# Side-chain replacements in an antibody against a Bacteroidales RNA-binding protein

The target was an RNA-binding protein from Bacteroidales, possibly a single domain of a larger chain. The site considered here spanned strands, loops and helices, mixing exposed hydrophobic side chains with polar and charged ones.

Target sequence: MTTHFRLDKYLWAIRAYKTRSLSTEACKNGRIKVNGIVAKASRELKIGDQIGFKVDQLNKQIEVTQLIHNRVNPTLALDNYNDITPKEEIERVEMIRQMKDEKRDRGIGRPSKKDRRDIEKLKGI

Starting antibody Fv: VH: QVQLQQSGAELARPGASVKLSCKATGYDFTDYYMQWVKQRPGQGMEWIGAIYPYSDDIRYTQKFKGKATLTADKSSSTAFMQLRSLASEDSAVYYCARSTRRITEGGFDYWGQGTTLTVSS VL: QAVVTQESALTTSPGETVTLTCRSSTGAVPTYIHANWVQEKPDHLFTGLIGGTSNRIPGVPARFSGSLIGDKAALTITGAQTEDEAIYFCALLYAGRYVFGGGTKLTVL

Predicted structure:
Amino acid sequence: MTTHFRLDKYLWAIRAYKTRSLSTEACKNGRIKVNGIVAKASRELKIGDQIGFKVDQLNKQIEVTQLIHNRVNPTLALDNYNDITPKEEIERVEMIRQMKDEKRDRGIGRPSKKDRRDIEKLKGI
Amino acid sequence: QVQLQQSGAELARPGASVKLSCKATGYDFTDYYMQWVKQRPGQGMEWIGAIYPYSDDIRYTQKFKGKATLTADKSSSTAFMQLRSLASEDSAVYYCARSTRRITEGGFDYWGQGTTLTVSS
Amino acid sequence: QAVVTQESALTTSPGETVTLTCRSSTGAVPTYIHANWVQEKPDHLFTGLIGGTSNRIPGVPARFSGSLIGDKAALTITGAQTEDEAIYFCALLYAGRYVFGGGTKLTVL
Repeated sequence: MTTHFRLDKYLWAIRAYKTRSLSTEACKNGRIKVNGIVAKASRELKIGDQIGFKVDQLNKQIEVTQLIHNRVNPTLALDNYNDITPKEEIERVEMIRQMKDEKRDRGIGRPSKKDRRDIEKLKGI
Repeated sequence: QVQLQQSGAELARPGASVKLSCKATGYDFTDYYMQWVKQRPGQGMEWIGAIYPYSDDIRYTQKFKGKATLTADKSSSTAFMQLRSLASEDSAVYYCARSTRRITEGGFDYWGQGTTLTVSS
Repeated sequence: QAVVTQESALTTSPGETVTLTCRSSTGAVPTYIHANWVQEKPDHLFTGLIGGTSNRIPGVPARFSGSLIGDKAALTITGAQTEDEAIYFCALLYAGRYVFGGGTKLTVL
């Protein structure tokens, strides 16, 4: 019986990517690292492998705790890895979120061309 | 020095709910999972579940799904476990313990002192 | 789910080498199933010893070592001391979830 677990299929199975094709493309485009090294879609995974990939604005890193062949629901997907995203990356995304919240709290929407020109004048541009 | 300070002993009636707390000090709360464990005399140790506060990664043993709810407050570095629909078999000592996020490094290194829950009619 | 089995009790003497084992109902413990060892002393004093099957937690005495022996995870105490009298639990990591053994009471006479 096969025990080979491909990187691209695993990422799809744990819901890192919505489709097999998107997962395979991410690997081919060099977006996916395993143990710090850019990895091919066909890379065989082992428990303990550390996978880096992007989720929205977050450079997420996981450690494989279980290997699966089939896509599972979002709650069960968590059972297959531990989140090992570096503290600095977590803090970076939290800062970005806080900046968005502060902008919303002040009632500031997207600035107009005039607002941008006024801001640039204040900065001496 | 790492310390996990758990809330005090609880006495509850059947059907009630309780919320246990685990205050973490002496380390960076973002670096570890928080684990919860139940110990009853003669029953050994049961892993209840784990939470990583900064990713909403929450896990339960099947037995405790619907019984336990794990939460955390990042600003106070405190983990919580709520137990609902209490019954006599929920009488136990409950521990929090931290664990490293990389499974190849360490495991349950620091433990809280335990919280004794007694459920009596 | 998996059942994790440990010896219920073991007796040793100061200076002796003793090995505690941790067996899975699902068969041999492969290298990718990580074992954790925890010591319980009187009054519910829990201390982590070993994680990742063989990695000694910082501050744990060097006489404690973890390994795989045959089809089991093992905790070896090389040169047991009287203060090592305790209950020792293993926990095996299955699919991101831990399963504890029943614990081994170690007596040092």

All structures and binding effects described here were predicted, and none was measured. Residues are numbered sequentially along each chain, not by an antibody convention, and antibody residues are labelled heavy or light. Each candidate was made from the baseline, the best design up to that point, by replacements in the complementarity-determining regions (CDRs).

## Heavy isoleucine 103 to serine, light alanine 95 to glutamate

These replacements made CDR-H3 more polar and added an acid to CDR-L3. The starting antibody could not be placed reliably on the target, so none of its residues had known contacts. The candidate was a predicted regression from the baseline, and its own placement was too uncertain to show why.

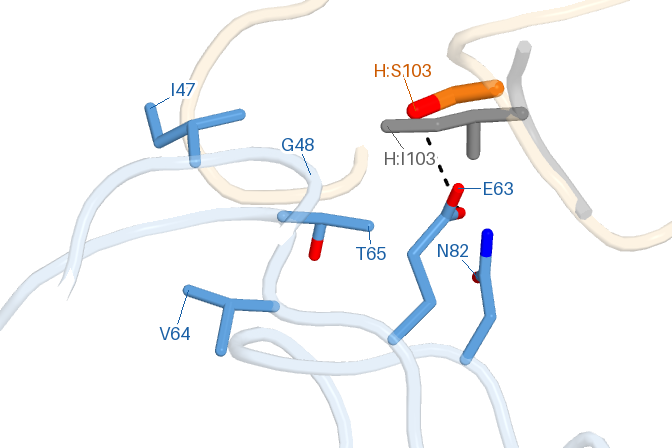
Heavy isoleucine 103 (gray) to serine (orange), with target residues in blue, including Glu63, Thr65 and Asn82. Here and below, any dashes link polar atoms that lie close in one sampled model; only those that persist from model to model count as bonds in the text.

## Heavy aspartate 57 to glutamate, heavy glutamate 105 to serine

An acidic side chain was lengthened in CDR-H2 and another removed from CDR-H3. What the pair did to predicted binding was weaken it. No dependable contacts emerged to explain the loss.

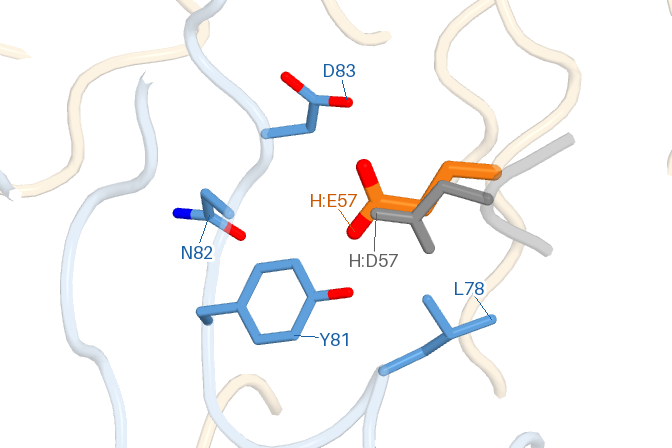
Heavy aspartate 57 to glutamate, with target Leu78, Tyr81, Asn82 and Asp83.

## Heavy threonine 30 to lysine, light arginine 97 to histidine

CDR-H1 gained a positive charge, while CDR-L3 traded one for a mostly neutral ring. In this variant, the modelled interaction with the target was weakened. The pose stayed uncertain, and the two effects could not be separated.

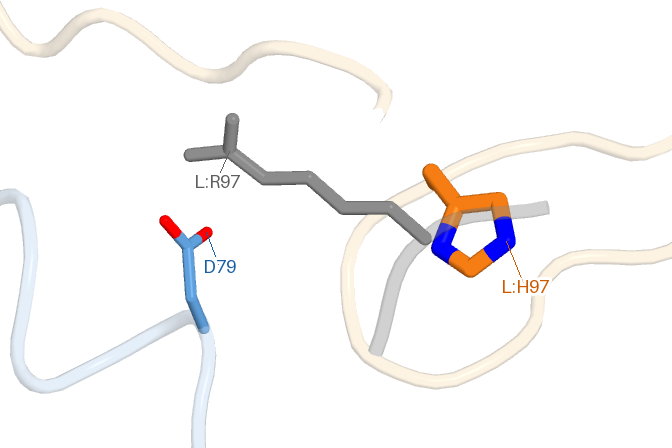
Light arginine 97 to histidine, with target Asp79.

## Light alanine 95 to arginine

A methyl group in CDR-L3 became a long, positive side chain. Swapped into the baseline, it impaired computed binding, with no trustworthy structure to suggest a cause.

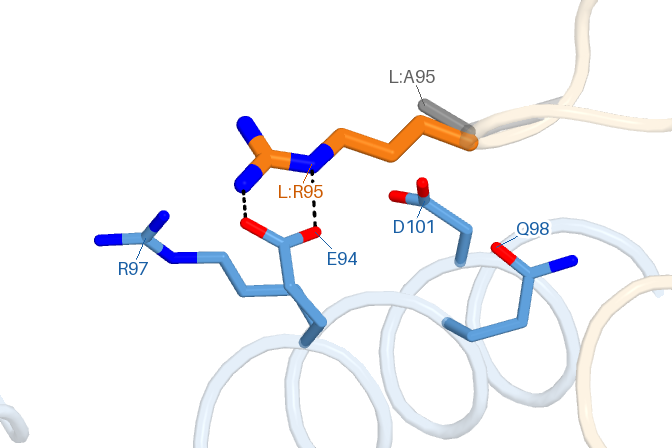
Light alanine 95 to arginine, with the old binder laid onto the new pose beside target Glu94, Arg97, Gln98 and Asp101.

## Heavy isoleucine 58 to phenylalanine, heavy arginine 102 to lysine

CDR-H2 received an aromatic ring, and CDR-H3 kept its charge with fewer hydrogen-bond donors. For this pair, predicted binding was lower. Neither new residue could be assigned partners.

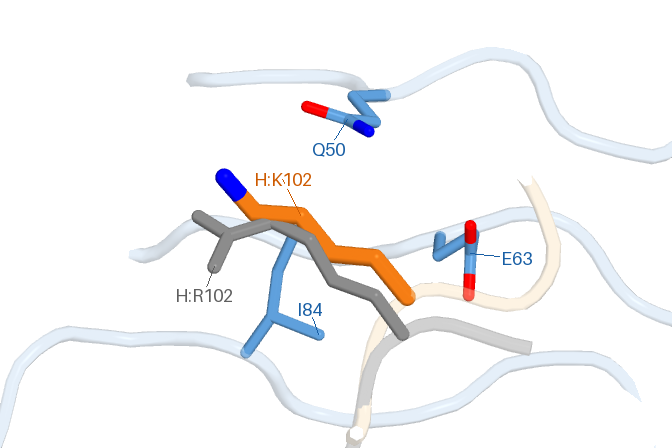
Heavy arginine 102 to lysine, with target Gln50, Glu63 and Ile84.

## Heavy threonine 30 to isoleucine

This CDR-H1 replacement kept a branched side chain but removed its hydroxyl. The computed result was a regression from the baseline, again without a settled pose.

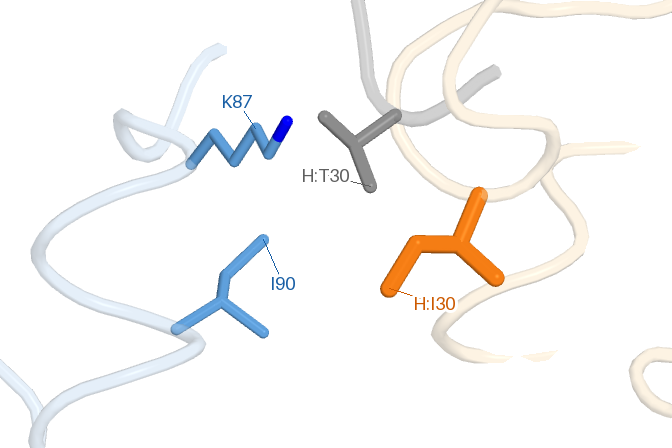
Heavy threonine 30 to isoleucine, with target Lys87 and Ile90.

## Heavy aspartate 57 to leucine, light histidine 34 to tyrosine

A CDR-H2 acid became hydrophobic, and a CDR-L1 ring grew larger. Their joint effect was to weaken predicted binding. The model offered no reliable structural reason.

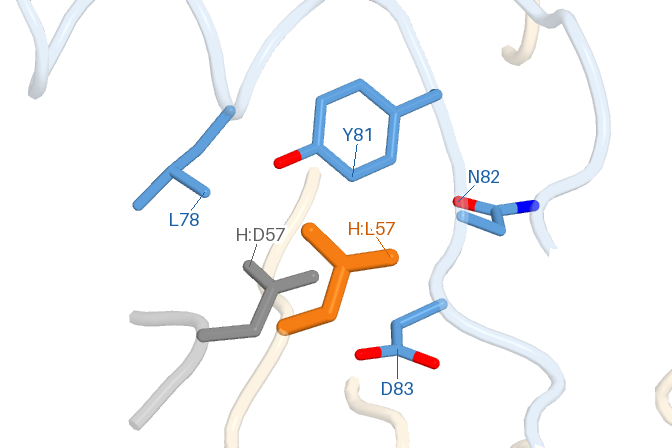
Heavy aspartate 57 to leucine, with target Leu78, Tyr81, Asn82 and Asp83.

## Heavy aspartate 56 to serine, heavy arginine 101 to tyrosine

Opposite charges in CDR-H2 and CDR-H3 gave way to neutral, hydroxyl-bearing side chains. In this variant, the computed interaction was weakened, and its geometry remained unresolved.

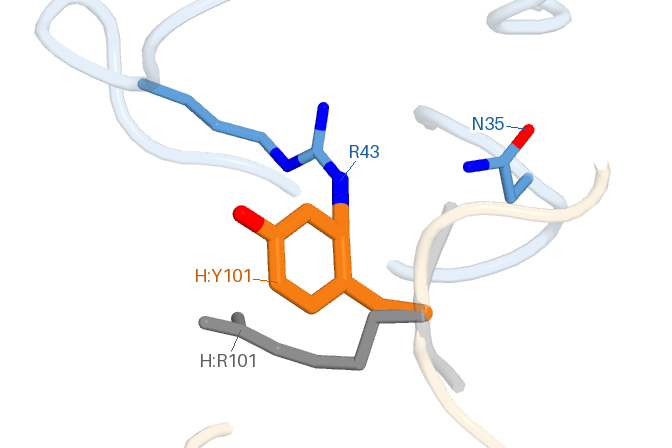
Heavy arginine 101 to tyrosine, with the old binder laid onto the new pose beside target Asn35 and Arg43.

## Heavy isoleucine 103 to proline, light alanine 95 to glycine

Proline, which restricts the backbone, entered CDR-H3, and glycine, which frees it, entered CDR-L3. Introduced into the baseline, they impaired predicted binding. Whether loop flexibility was responsible could not be judged from the uncertain pose.

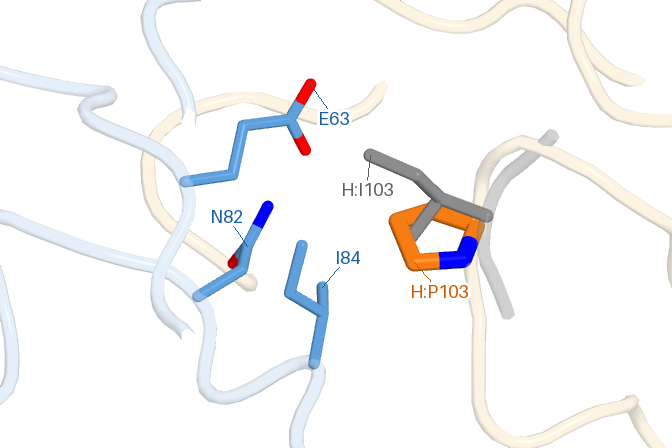
Heavy isoleucine 103 to proline, with the old binder laid onto the new pose beside target Glu63, Asn82 and Ile84.

## Heavy arginine 59 to glutamine

A positive side chain in CDR-H2 became a shorter, neutral amide. For this replacement, modelled binding was lower, with no credible contacts to interpret. The starting antibody remained the baseline.

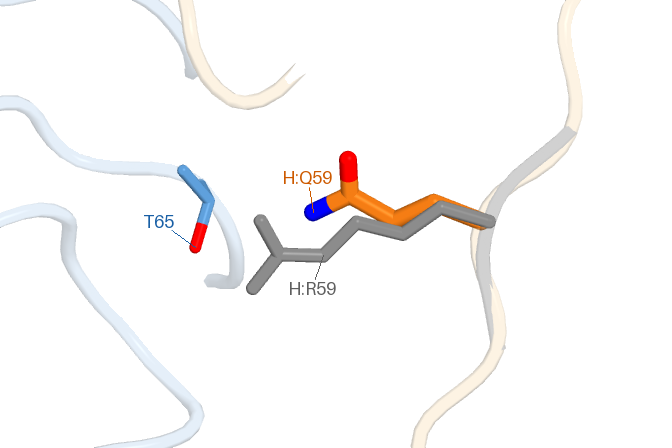
Heavy arginine 59 to glutamine, with the old binder laid onto the new pose beside target Thr65.

## Heavy tyrosine 52 to tryptophan, light isoleucine 33 to glycine

This candidate enlarged an aromatic residue in CDR-H2 and removed a side chain from CDR-L1. Neither old residue had known partners. The result was a predicted improvement on the baseline, and both replacements were carried forward.

The antibody now had a well-defined pose, in which heavy Trp52 lay against target Asp83 and Ile90 while light Gly33 made no consistent contact. The broad indole ring may have covered target Ile90 well, or glycine may have relieved crowding in its loop. Neither replacement was tested alone.

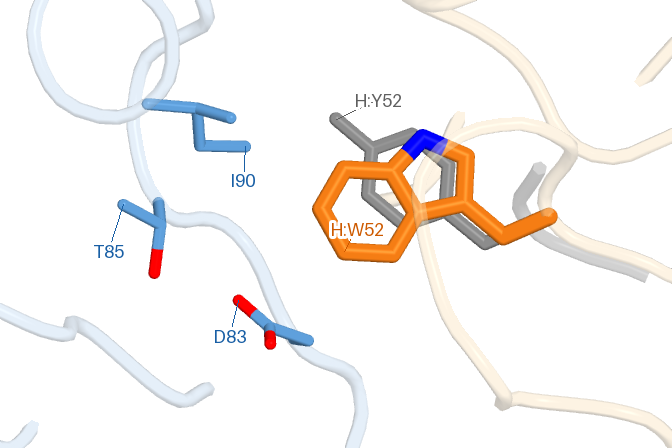
Heavy tyrosine 52 to tryptophan, with target Asp83, Thr85 and Ile90.

## Light histidine 34 to isoleucine

Light His34, in CDR-L1, only grazed target Ile47 and Thr65. What isoleucine did to predicted binding was strengthen it, and this candidate became the baseline.

Light Ile34 rested against target Ile47, probably a better hydrophobic match than the polar ring. Contacts also shifted elsewhere. Heavy Arg102 gained hydrogen bonds to target Gln50 and Gln61, and heavy Thr104 met target Gly48. Meanwhile, heavy Trp52 lost target Asp83, and light Tyr32 lost target Ile47 and Gly48. Some of the benefit may therefore have come from a wider resettling of the interface.

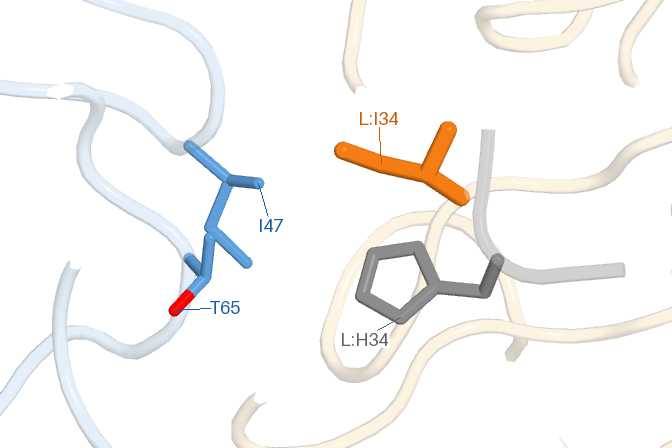
Light histidine 34 to isoleucine, with target Ile47 and Thr65.

## Heavy arginine 101 to tyrosine, light glycine 96 to proline

Heavy Arg101, in CDR-H3, hydrogen-bonded to the backbone of target Asp83 and Thr85 and leaned on target Ile84. Light Gly96, in CDR-L3, brushed target Thr65 and Asp79. In the variant carrying tyrosine and proline, the predicted interaction was greatly weakened.

The antibody could no longer be placed reliably. Tyrosine probably could not reproduce the multiple hydrogen bonds of arginine, and proline may have distorted its loop. Either could have caused the loss.

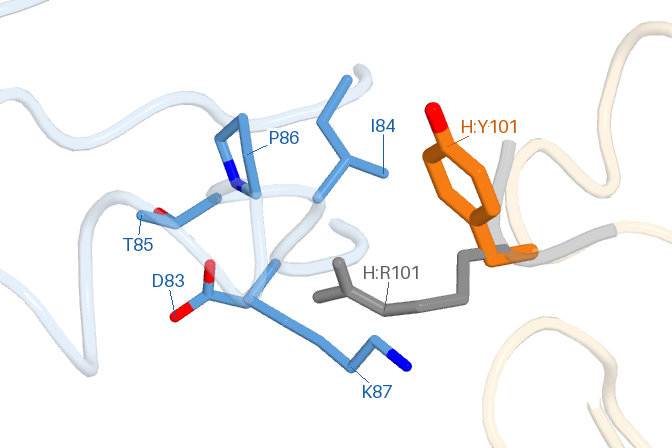
Heavy arginine 101 to tyrosine, with target Asp83 through Lys87.

## Heavy tyrosine 54 to glutamine

Heavy Tyr54, in CDR-H2, lay across target Lys87, Ile90 and Glu91. Swapped into the baseline, glutamine severely impaired modelled binding.

The antibody adopted a different pose, and heavy Gln54 found no lasting partner. A flat ring can cover both hydrophobic residues and the carbon stems of charged ones, and a narrow, flexible amide apparently could not do so on this helix.

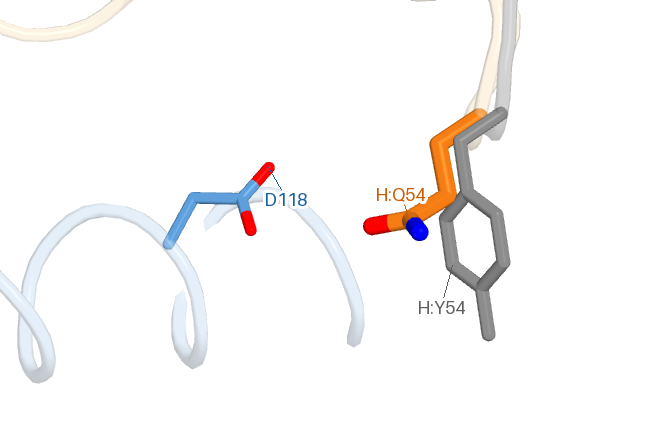
Heavy tyrosine 54 to glutamine, with the old binder laid onto the new pose beside target Asp118.

## Light leucine 93 to threonine

Light Leu93, in CDR-L3, sat against target Thr65. For the threonine replacement, predicted binding was about steady, and the baseline was kept. The shorter side chain made no persistent contact, suggesting that the leucine contact had contributed little.

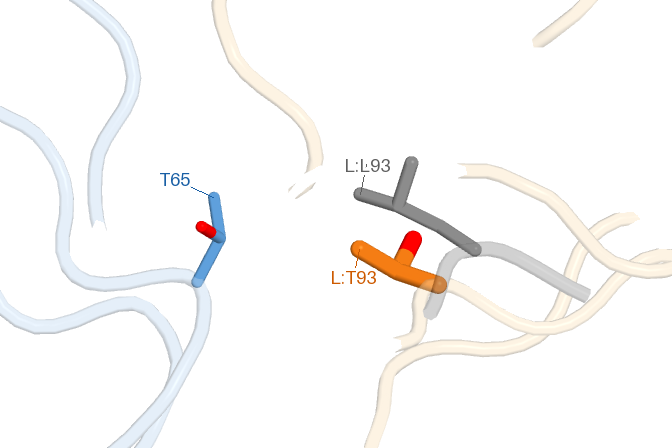
Light leucine 93 to threonine, with target Thr65.

## Heavy arginine 101 to serine

Here heavy Arg101, which touched target Ile84 and bonded to the backbone on either side of it, was replaced alone. The candidate was a large predicted regression from the baseline.

No reliable pose survived. Serine was probably too short to reach the backbone carbonyls. Both candidates with tyrosine here had also fared worse, consistent with a need for the reach and donor groups of arginine, although each had carried a second replacement.

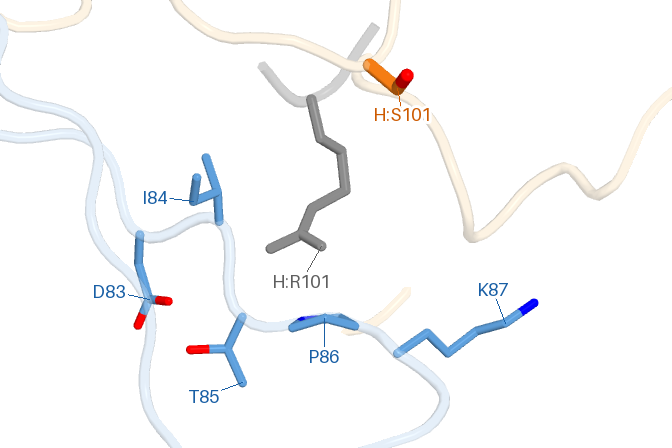
Heavy arginine 101 to serine, with the variant laid onto the earlier pose beside target Asp83 through Lys87.

## Heavy threonine 30 to histidine, light glycine 96 to asparagine

Heavy Thr30 hydrogen-bonded to target Lys87, while light Gly96 scarcely reached target Thr65 and Asp79. What the two replacements did to predicted binding was strengthen it greatly, and both were kept.

Heavy His30 lay against target Lys87. Light Asn96 packed against and hydrogen-bonded to target Thr65, and also bonded to the backbone of target Leu78 and Tyr81. Heavy Ile103 and Thr104 gained contact with target Thr65, and the backbone of light Ala95 bonded to target Gln66, while heavy Arg102 lost its bond to target Gln61.

An amide both donates and accepts hydrogen bonds, which plausibly suited this polar patch. However, neither replacement was isolated, so the gain belonged to the pair.

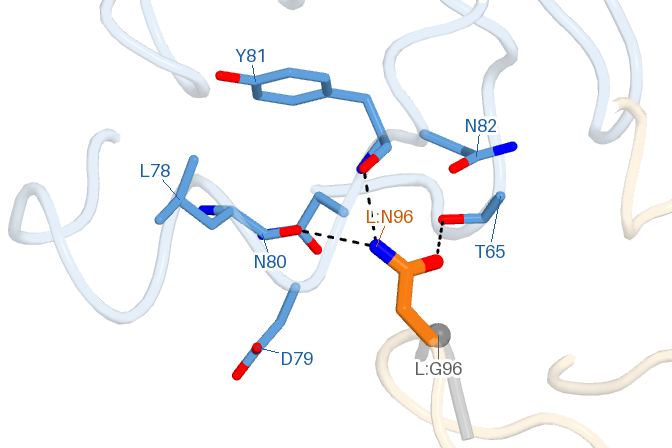
Light glycine 96 to asparagine, with target Thr65 and Leu78 through Asn82.

## The resulting antibody

The best design combined heavy His30 and Trp52 with light Gly33, Ile34 and Asn96. It had a confidently modelled interface and was predicted to bind far better than the starting antibody.

Final sequence: VH: QVQLQQSGAELARPGASVKLSCKATGYDFHDYYMQWVKQRPGQGMEWIGAIWPYSDDIRYTQKFKGKATLTADKSSSTAFMQLRSLASEDSAVYYCARSTRRITEGGFDYWGQGTTLTVSS VL: QAVVTQESALTTSPGETVTLTCRSSTGAVPTYGIANWVQEKPDHLFTGLIGGTSNRIPGVPARFSGSLIGDKAALTITGAQTEDEAIYFCALLYANRYVFGGGTKLTVL

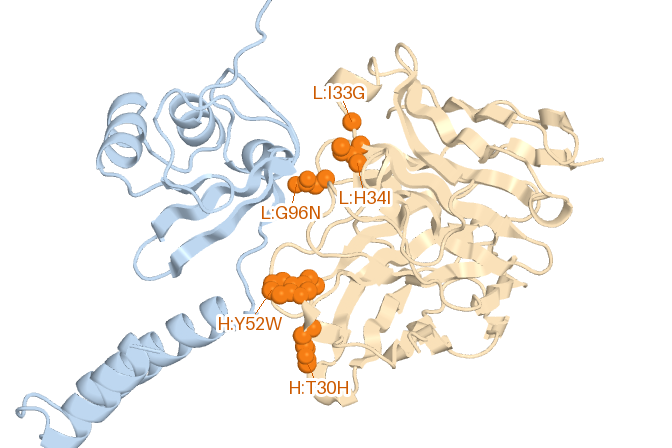
The whole complex, with the target pale blue, the antibody pale orange and the side chains changed from the start as orange spheres.

## What the predictions favored

On the target helix bearing Lys87, Ile90 and Glu91, the predictions favored broad aromatic side chains at heavy 52 and 54. Nearby, heavy His30 and salt bridges from heavy Asp28 and Asp31 engaged target Lys87.

Along target Asp83 to Thr85, they favored arginine at heavy 101 as a long-reaching donor to the backbone. Heavy Tyr33 and Arg59 hydrogen-bonded to target Asn82, and heavy Arg102, Ile103 and Thr104 gathered around target Glu63.

In the light chain, the preferred design offered an aliphatic side chain at 34 for target Ile47, a small amide at 96 for target Thr65 and nearby backbone, and arginine at 97 for target Asp79. Light 93 tolerated a smaller, polar residue.

The predictions argued most clearly against shortening heavy Arg101 or removing the ring of heavy Tyr54. Replacing light Ala95 or heavy Ile103, or putting proline at light 96, also looked unfavorable, though that evidence rested on paired replacements or uncertain poses.